Target sequence: MPPSFGNLFAGLGCPVEGEVFEDLLRLGRLRIERILSSEYRDGELYDQSQDEWVCLLQGTARLWIDGETVRLEAGDYRFIPAHTPHRVLETSREPHCLWLAVHLHPEGGEEPVAPSE

Starting nanobody: EVQLVESGGGLVQPGGSLRLSCAASGFTIDSYAMAWFRQAPGKEREFVAESRDVYTKKYGASVVGRFTMSRDDSKNTVYLQMNSLRAEDTAVYYCAARDSRYSGAKYDYWGQGTLVTVSS

Modelled complex:
């Protein structure tokens, strides 16, 4: 089993662009990851099959979630249900946004739904 | 040797549909974000879609709602279902792979591309 301890604020880099993802736990349907964001605006639209609970640990951000714009500060969290369209509108530079994301994946893993004809 | 091989391109009428495939060899795609890009003549390369894993996908603004990306890790293959095609979708479409841990990382592997022409 992977080590069971760590510090979410340790070993932070300085991302030039995009985001840095680090797996913290994979246990059955549960996946926990740490995300460090560069400063950016107008991110792409996400479409995902898992439920996501995400907490902003440092920085400030604006998200668009299913038609609603919300602003997050350190300590704020949001639940984003499966198949809920969302995108990052803005993330801070000083400090960069650090996120903790908890994903609950579909039972038995997500099978491709693309037609196979 | 690592390869990404696109297929499924061709000539299609506006409003039509086309499905692209990208078969990977020399590595397993399960730890990679897989993506589609396109480049029309005289234009810069444009992001189309990315599948970070089987669950999470992102789409460019110009294709959202019309294109659907999927992947089958057991076949080491990704797909792009293109619906409601328009003349502006005419381009060479490239498959690419990057480390799934870094959304800003350069794509390590690229295919040779497959041409899609949308013409009345």
């Amino acid at each position: 089993m992977p080590p069971s301890f760590g510090n979410l604020f340790a070993g932070l880099g300085c991302p030039v662009e995009g985001e840095v993802f680090e797996d913290l736990l994979r246990l059955g349907r549960l996946r926990i990851e740490r995300i460090l964001s560069s400063e950016y605006r107008d991110g792409e639209l996400y479409d995902q099959s898992q439920d996501e609970w995400v907490c902003l640990l440092q920085g400030t951000a604006r998200l668009w979630i299913d038609g609603e714009t919300v602003r997050l500060e350190a300590g704020d969290y949001r639940f984003i249900p499966a198949h809920t369209p969302h995108r990052v509108l803005e993330t801070s530079r000083e400090p960069h946004c650090l996120w903790l994301a908890v994903h609950l994946h579909p039972e038995g893993g997500e099978e491709p739904v693309a037609p196979s004809e | 040797e690592v390869q990404l091989v696109e297929s499924g391109g061709g000539l299609v009428q506006p409003g039509g549909s086309l499905r692209l495939s990208c078969a990977a060899s020399g590595f397993t795609i399960d730890s990679y974000a897989m993506a589609w890009f396109r480049q029309a003549p005289g234009k810069e390369r444009e992001f189309v879609a990315e599948s970070r894993d089987v669950y999470t996908k992102k789409y460019g603004a110009s294709v959202v709602g019309r294109f659907t990306m999927s992947r089958d890790d057991s076949k080491n293959t990704v797909y792009l279902q293109m619906n409601s095609l328009r003349a502006e979708d005419t381009a060479v479409y490239y498959c690419a792979a990057r480390d799934s841990r870094y959304s800003g990382a350069k794509y390590d592997y690229w295919g040779q591309g497959t041409l899609v022409t949308v013409s009345s």

The target is a bacterial cupin type-2 domain-containing protein. The site takes in an acidic stretch from Glu17 to Asp23, a second stretch from Glu44 to Gln50, and nearby Arg31, Glu33, His105, Pro106 and Glu110. The nanobody's CDR2 runs along the second stretch, pairing backbone to backbone with Leu45, Asp47 and Ser49, while CDR3 pairs with Glu19 and Phe21.

Numbering is sequential along each chain, with no antibody scheme. All structures and binding effects here are computed, not measured. Every mutation is in the binder, and each variant is built on and compared with the incumbent, the best design so far.

We begin with R101Q in CDR3, where Arg101 makes a backbone hydrogen bond to the target's Phe21. With this mutation, the binder's predicted hold on the target tightens. Gln101 keeps the same bond, so the contacts leave the gain unexplained. R101Q joins the incumbent.

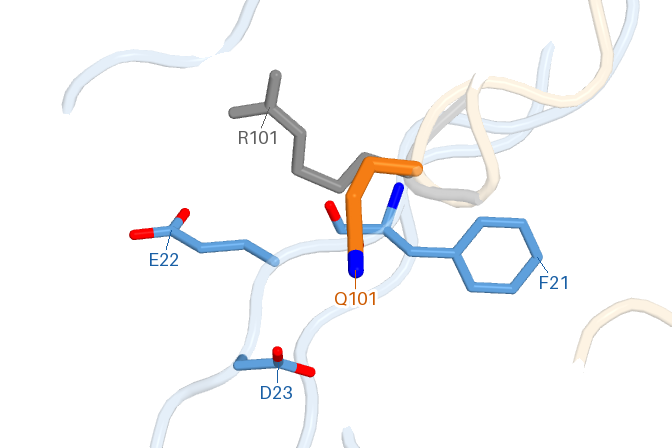
R101Q beside target Phe21, Glu22 and Asp23, with the old side chain gray, the new one orange and target residues blue. In every panel, a dashed line is a polar contact in that particular model; the description keeps to bonds found in a majority of the models.

Next come Y102D and S103E. Tyr102 rests against the target's Val20 and hydrogen-bonds to the Glu17 backbone, while Ser103 bonds to the Glu19 backbone. On this prediction, the pair would make binding much stronger. Asp102 only grazes the target, but Glu103 keeps the Glu19 bonds, lies against Gly18, Glu19 and Phe21, and gains a hydrogen bond to Tyr46. Reaching both stretches may outweigh the like charge of Glu19, though neither mutation is tested alone. Both carry forward.

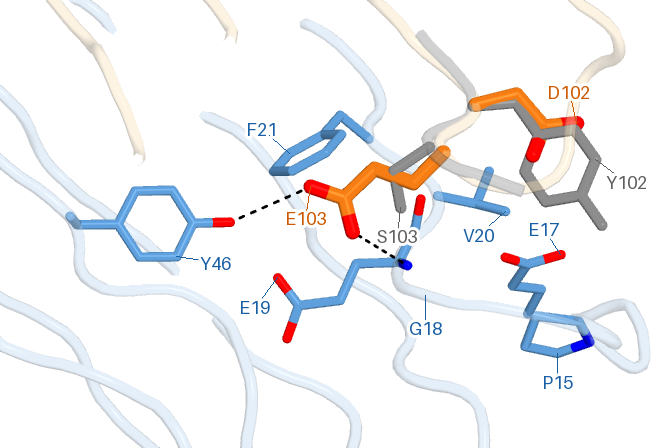
Y102D and S103E with target Glu17 to Phe21 and Tyr46.

Y55F comes with E103S, which reverses one of those changes. In CDR2, Tyr55 pairs with the target's Ser49 backbone and leans on His105, Pro106 and Gly109, while Glu103 reaches Phe21 and Tyr46. In this binder, the two mutations sharply reduce predicted binding. Phe55 loses only Gly109, whereas Ser103 retains just the Glu19 bonds. That fits a useful role for glutamate, but the missing tyrosine hydroxyl could also matter.

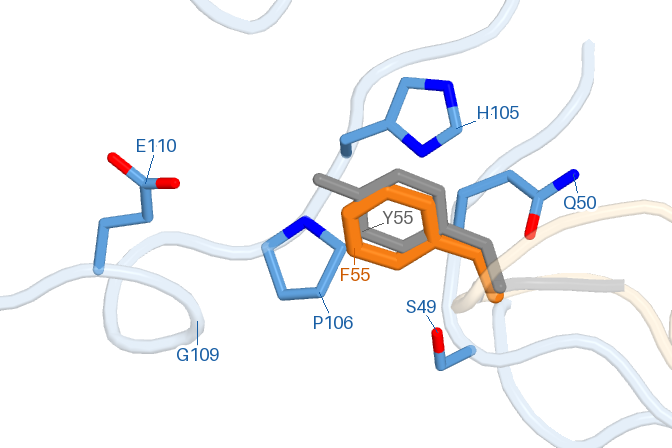
Y55F near target Ser49, His105, Pro106 and Gly109.

Now take D53E with Q101I. Asp53 in CDR2 forms a salt bridge with the target's Arg31, and in the current incumbent Gln101 both contacts Phe21 and hydrogen-bonds to Asp23. The modelled interface after these mutations is plausibly less stable. The nanobody docks differently, with Glu53 brushing Glu44 and Ile101 pairing with the Asp47 backbone. Either mutation could have upset the original arrangement.

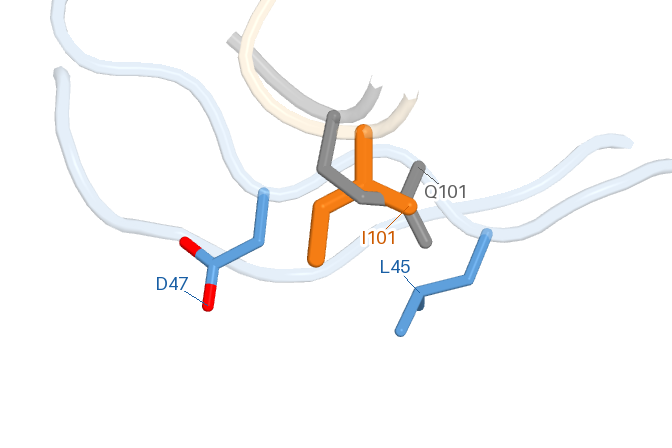
Q101I near target Leu45 and Asp47, with the old binder laid onto the new pose.

Y59F and G104S alter two residues that bond through their backbones, Tyr59 to the target's Leu45 and Gly104 to Glu17. The computed effect on binding is roughly neutral. Phe59 keeps its bond. Ser104 touches Glu17 without the backbone pairing, and Glu103 loses its bond to Tyr46, so those bonds may not be essential. The incumbent stays.

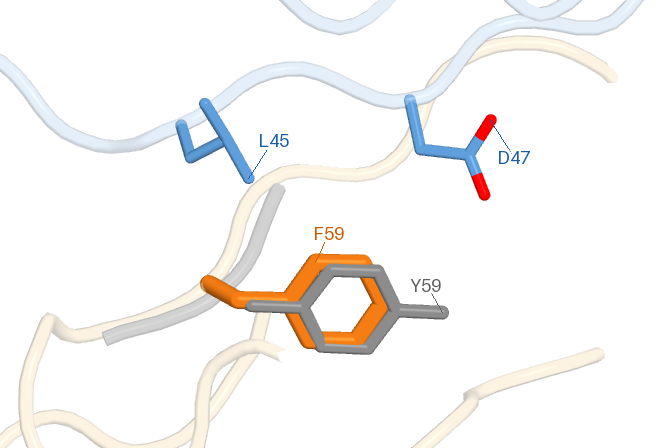
Y59F beside target Leu45 and Asp47.

D53W puts a bulky ring in place of the aspartate that pairs with the target's Arg31. If it is applied, predicted binding will go down steeply. No reliable docking emerges. Tryptophan cannot make the salt bridge, and it may also crowd this polar spot.

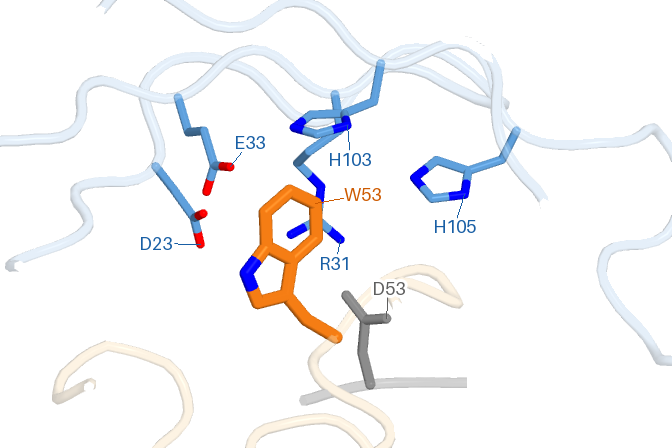
D53W among target Asp23, Arg31, Glu33 and His105.

D53S with D102Y puts a small residue at the Arg31 salt bridge and restores tyrosine where Asp102 skims the target's Glu19 and Val20. With these, the modelled hold loosens greatly, and the binder has no dependable placement. Losing the charge at 53 is a plausible cause, although Tyr102 may contribute.

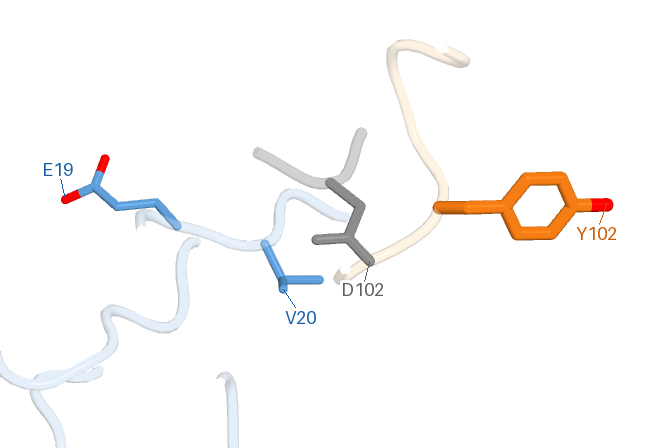
D102Y near target Glu19 and Val20, with the variant laid onto the earlier design's pose.

V54F and D102S replace a CDR2 valine that touches the target's Glu110 and the lightly engaged Asp102. On this prediction, they would make binding much weaker. Phe54 only brushes Glu111, Ser102 remains marginal, and the binder's Lys58 loses its salt bridge to Glu44. The larger ring may shift CDR2, but the serine cannot be cleared of blame.

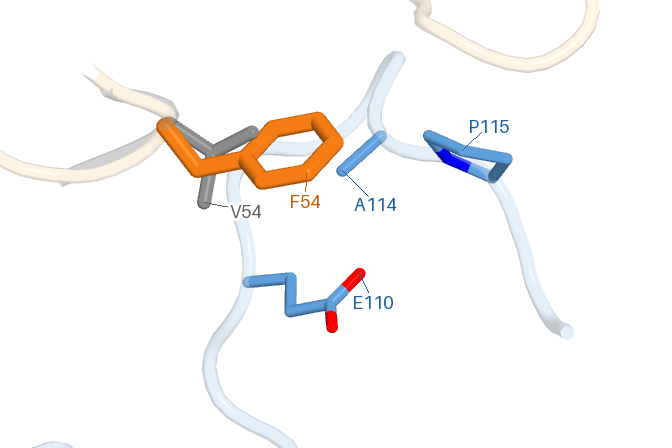
V54F near target Glu110, Ala114 and Pro115.

Then there is A33S with K57M. Ala33 in CDR1 has no lasting target contact, and Lys57 pairs with the target's Asp47 backbone. In this binder, the combination boosts predicted binding. Ser33 is no more engaged, Met57 keeps the backbone bond, and Val54 loses its contact with Glu110. Nothing in those contacts explains the gain. Both mutations enter the incumbent.

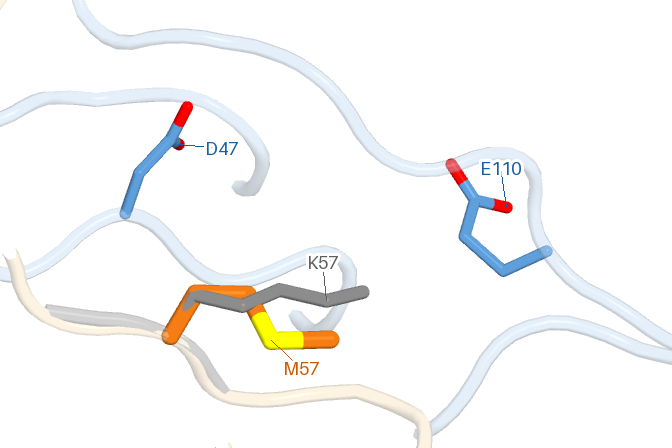
K57M beside target Asp47 and Glu110.

Y55L and M57V change the ring lying against the target's His105 and Pro106 and the residue paired with Asp47. The predicted interface is far less stable, with no convincing bound arrangement. Leucine lacks tyrosine's flat face, and valine branches close to a backbone that must pair with the target, so either could be responsible.

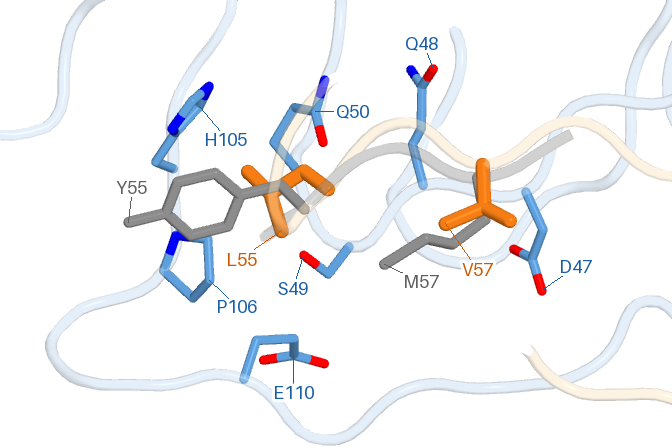
Y55L and M57V near target Asp47 to Gln50, His105 and Pro106, with the variant laid onto the earlier design's pose.

Y59H swaps the tyrosine whose backbone bonds to the target's Leu45 for a smaller, more polar ring. It is computed to be strongly unfavorable, and the complex no longer settles reliably. Histidine has the same backbone, so the side chain presumably helps hold this segment in place.

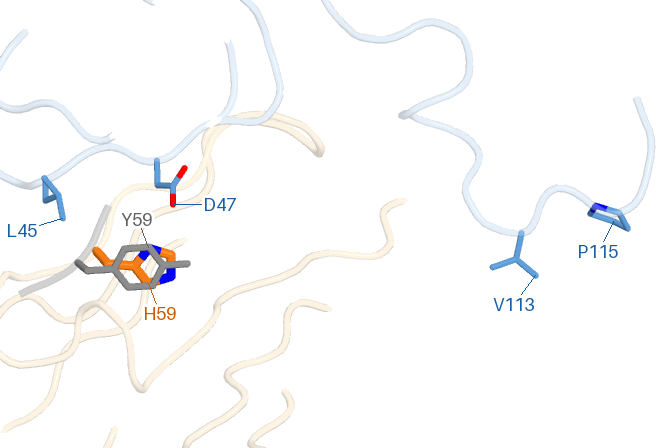
Y59H near target Leu45 and Asp47.

Y55H and Q101I alter the ring beside the target's His105 and Pro106 and the glutamine bonded to Asp23. If both are applied, predicted binding will fall a long way. No trustworthy complex results. Isoleucine cannot make the side-chain hydrogen bond, and histidine offers less surface, but their effects cannot be separated.

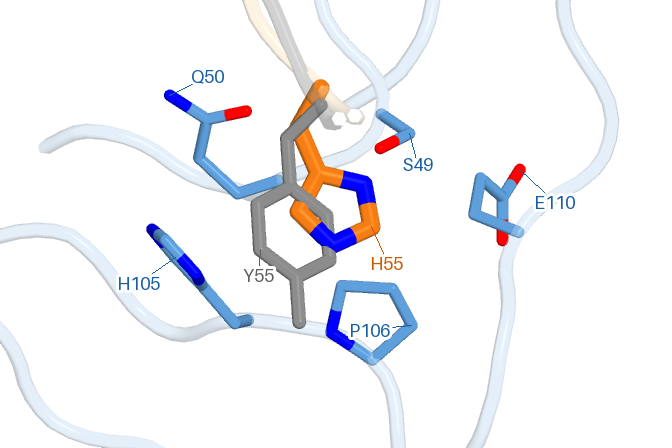
Y55H near target Ser49, His105 and Pro106, with the variant laid onto the earlier design's pose.

Y59F alone removes just the hydroxyl from the residue paired with the target's Leu45. With it, the predicted hold is essentially unchanged. The backbone bond survives, and the hydroxyl appears dispensable. The incumbent keeps tyrosine.

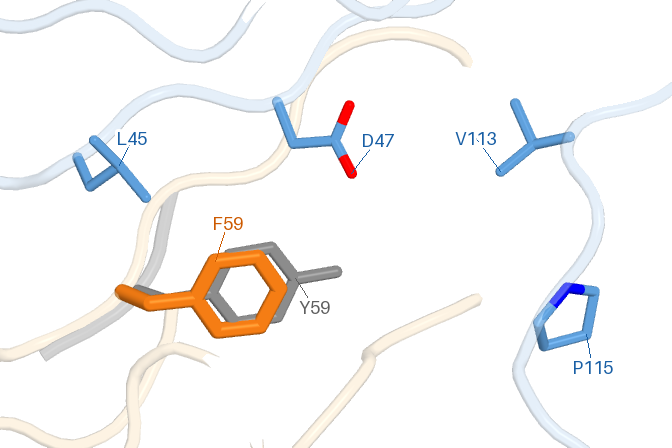
Y59F with target Leu45, Asp47, Val113 and Pro115.

Y59L puts an aliphatic side chain at that same Leu45 pairing. On this prediction, it would make binding weaker. The backbone bond remains and Met57 gains contact with Asp47, but Lys58 loses its salt bridge to Glu44. Taken with phenylalanine and histidine, this suggests that a large, mostly nonpolar aromatic ring best supports the segment.

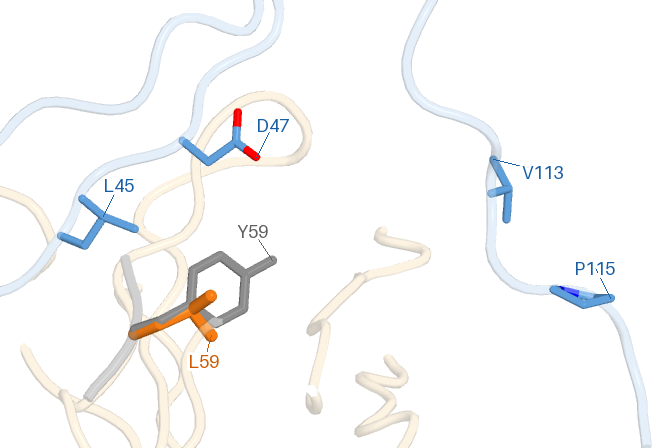
Y59L with target Leu45, Asp47, Val113 and Pro115.

Q101G and D102Y remove the side chain that meets the target's Phe21 and Asp23 and enlarge the one skimming Glu19 and Val20. In this binder, they greatly reduce predicted binding. Gly101 keeps only its backbone bond. Tyr102 gains contacts, including a bond to the Glu17 backbone, but Glu103 loses a bond to Glu19 and Gly104 loses its pairing with Glu17. A more flexible or displaced CDR3 could account for this.

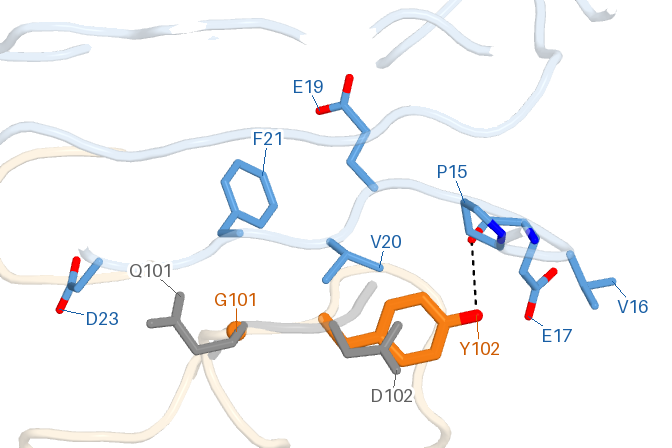
Q101G and D102Y along target Glu17, Glu19, Val20, Phe21 and Asp23.

R52N and K58R both sit in CDR2. Arg52 lies against the target's Phe21 and forms a salt bridge with Glu33, while Lys58 lies against Tyr46 and forms one with Glu44. The modelled interface is much less stable, with no well-defined docking. Asparagine lacks arginine's reach and charge, and the bulkier arginine tip may fit poorly at 58.

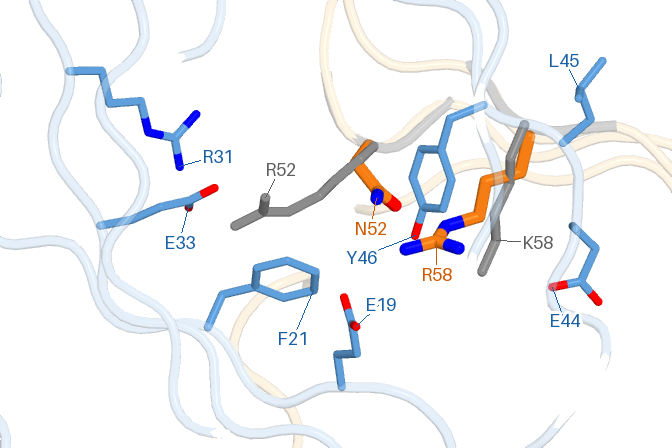
R52N and K58R near target Phe21, Glu33, Glu44 and Tyr46, with the variant laid onto the earlier design's pose.

K58R with E103K changes the partner of the target's Glu44 and reverses the charge beside Glu19, Phe21 and Tyr46. The prediction is strongly unfavorable, again without a credible complex. Lysine might seem a natural match for Glu19, but it cannot accept hydrogen bonds as glutamate does. Arg58 is also a suspect, since both variants carrying it fare badly.

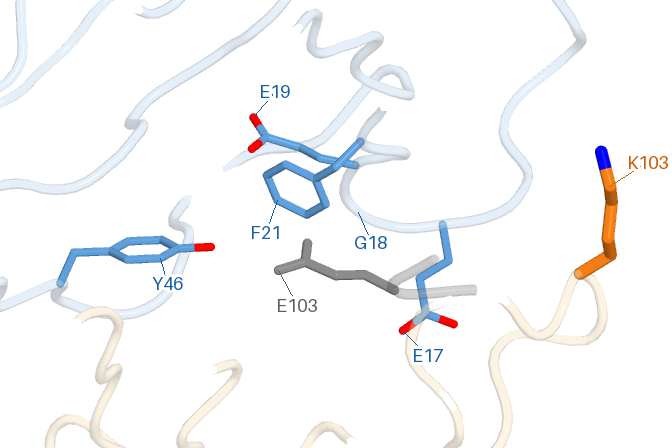
E103K near target Glu19, Phe21 and Tyr46, with the variant laid onto the earlier design's pose.

The best design overall carries A33S, K57M, R101Q, Y102D and S103E. It is predicted to bind far better than the start, through a confidently modelled interface.

Final nanobody: EVQLVESGGGLVQPGGSLRLSCAASGFTIDSYSMAWFRQAPGKEREFVAESRDVYTMKYGASVVGRFTMSRDDSKNTVYLQMNSLRAEDTAVYYCAARDSQDEGAKYDYWGQGTLVTVSS

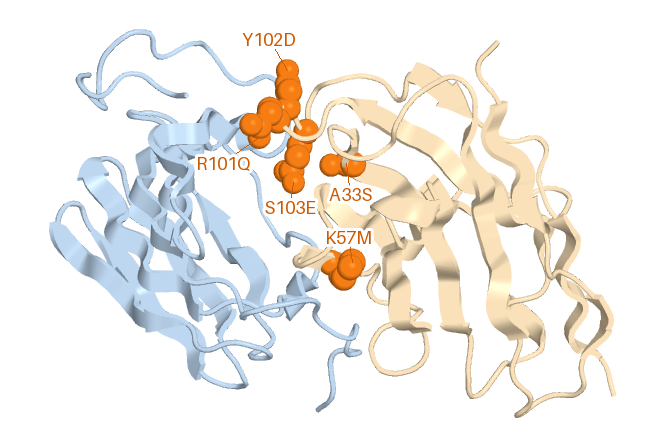
The whole final complex, with the target pale blue, the binder pale orange and side chains that differ from the start as orange spheres.

For this target, the predictions favor backbone pairing along both stretches: binder positions 55, 57 and 59 with Ser49, Asp47 and Leu45, and positions 101 and 103 with Phe21 and Glu19. In CDR2, they favor Arg52, Asp53 and Lys58 opposite the target's Glu33, Arg31 and Glu44, along with tyrosine at 55, methionine at 57, and tyrosine or phenylalanine at 59. In CDR3, they favor Gln101 toward Asp23, aspartate at 102, and Glu103 reaching Phe21 and Tyr46.

The clearest things to avoid are tryptophan at 53 and histidine or leucine at 59, since each lowers predicted binding on its own. The other preferences, apart from Gln101 over arginine and the tolerance for Phe59, rest on paired mutations and are less certain. Do not assume that this acidic site simply wants positive charge: every predicted gain comes with the binder becoming more negative.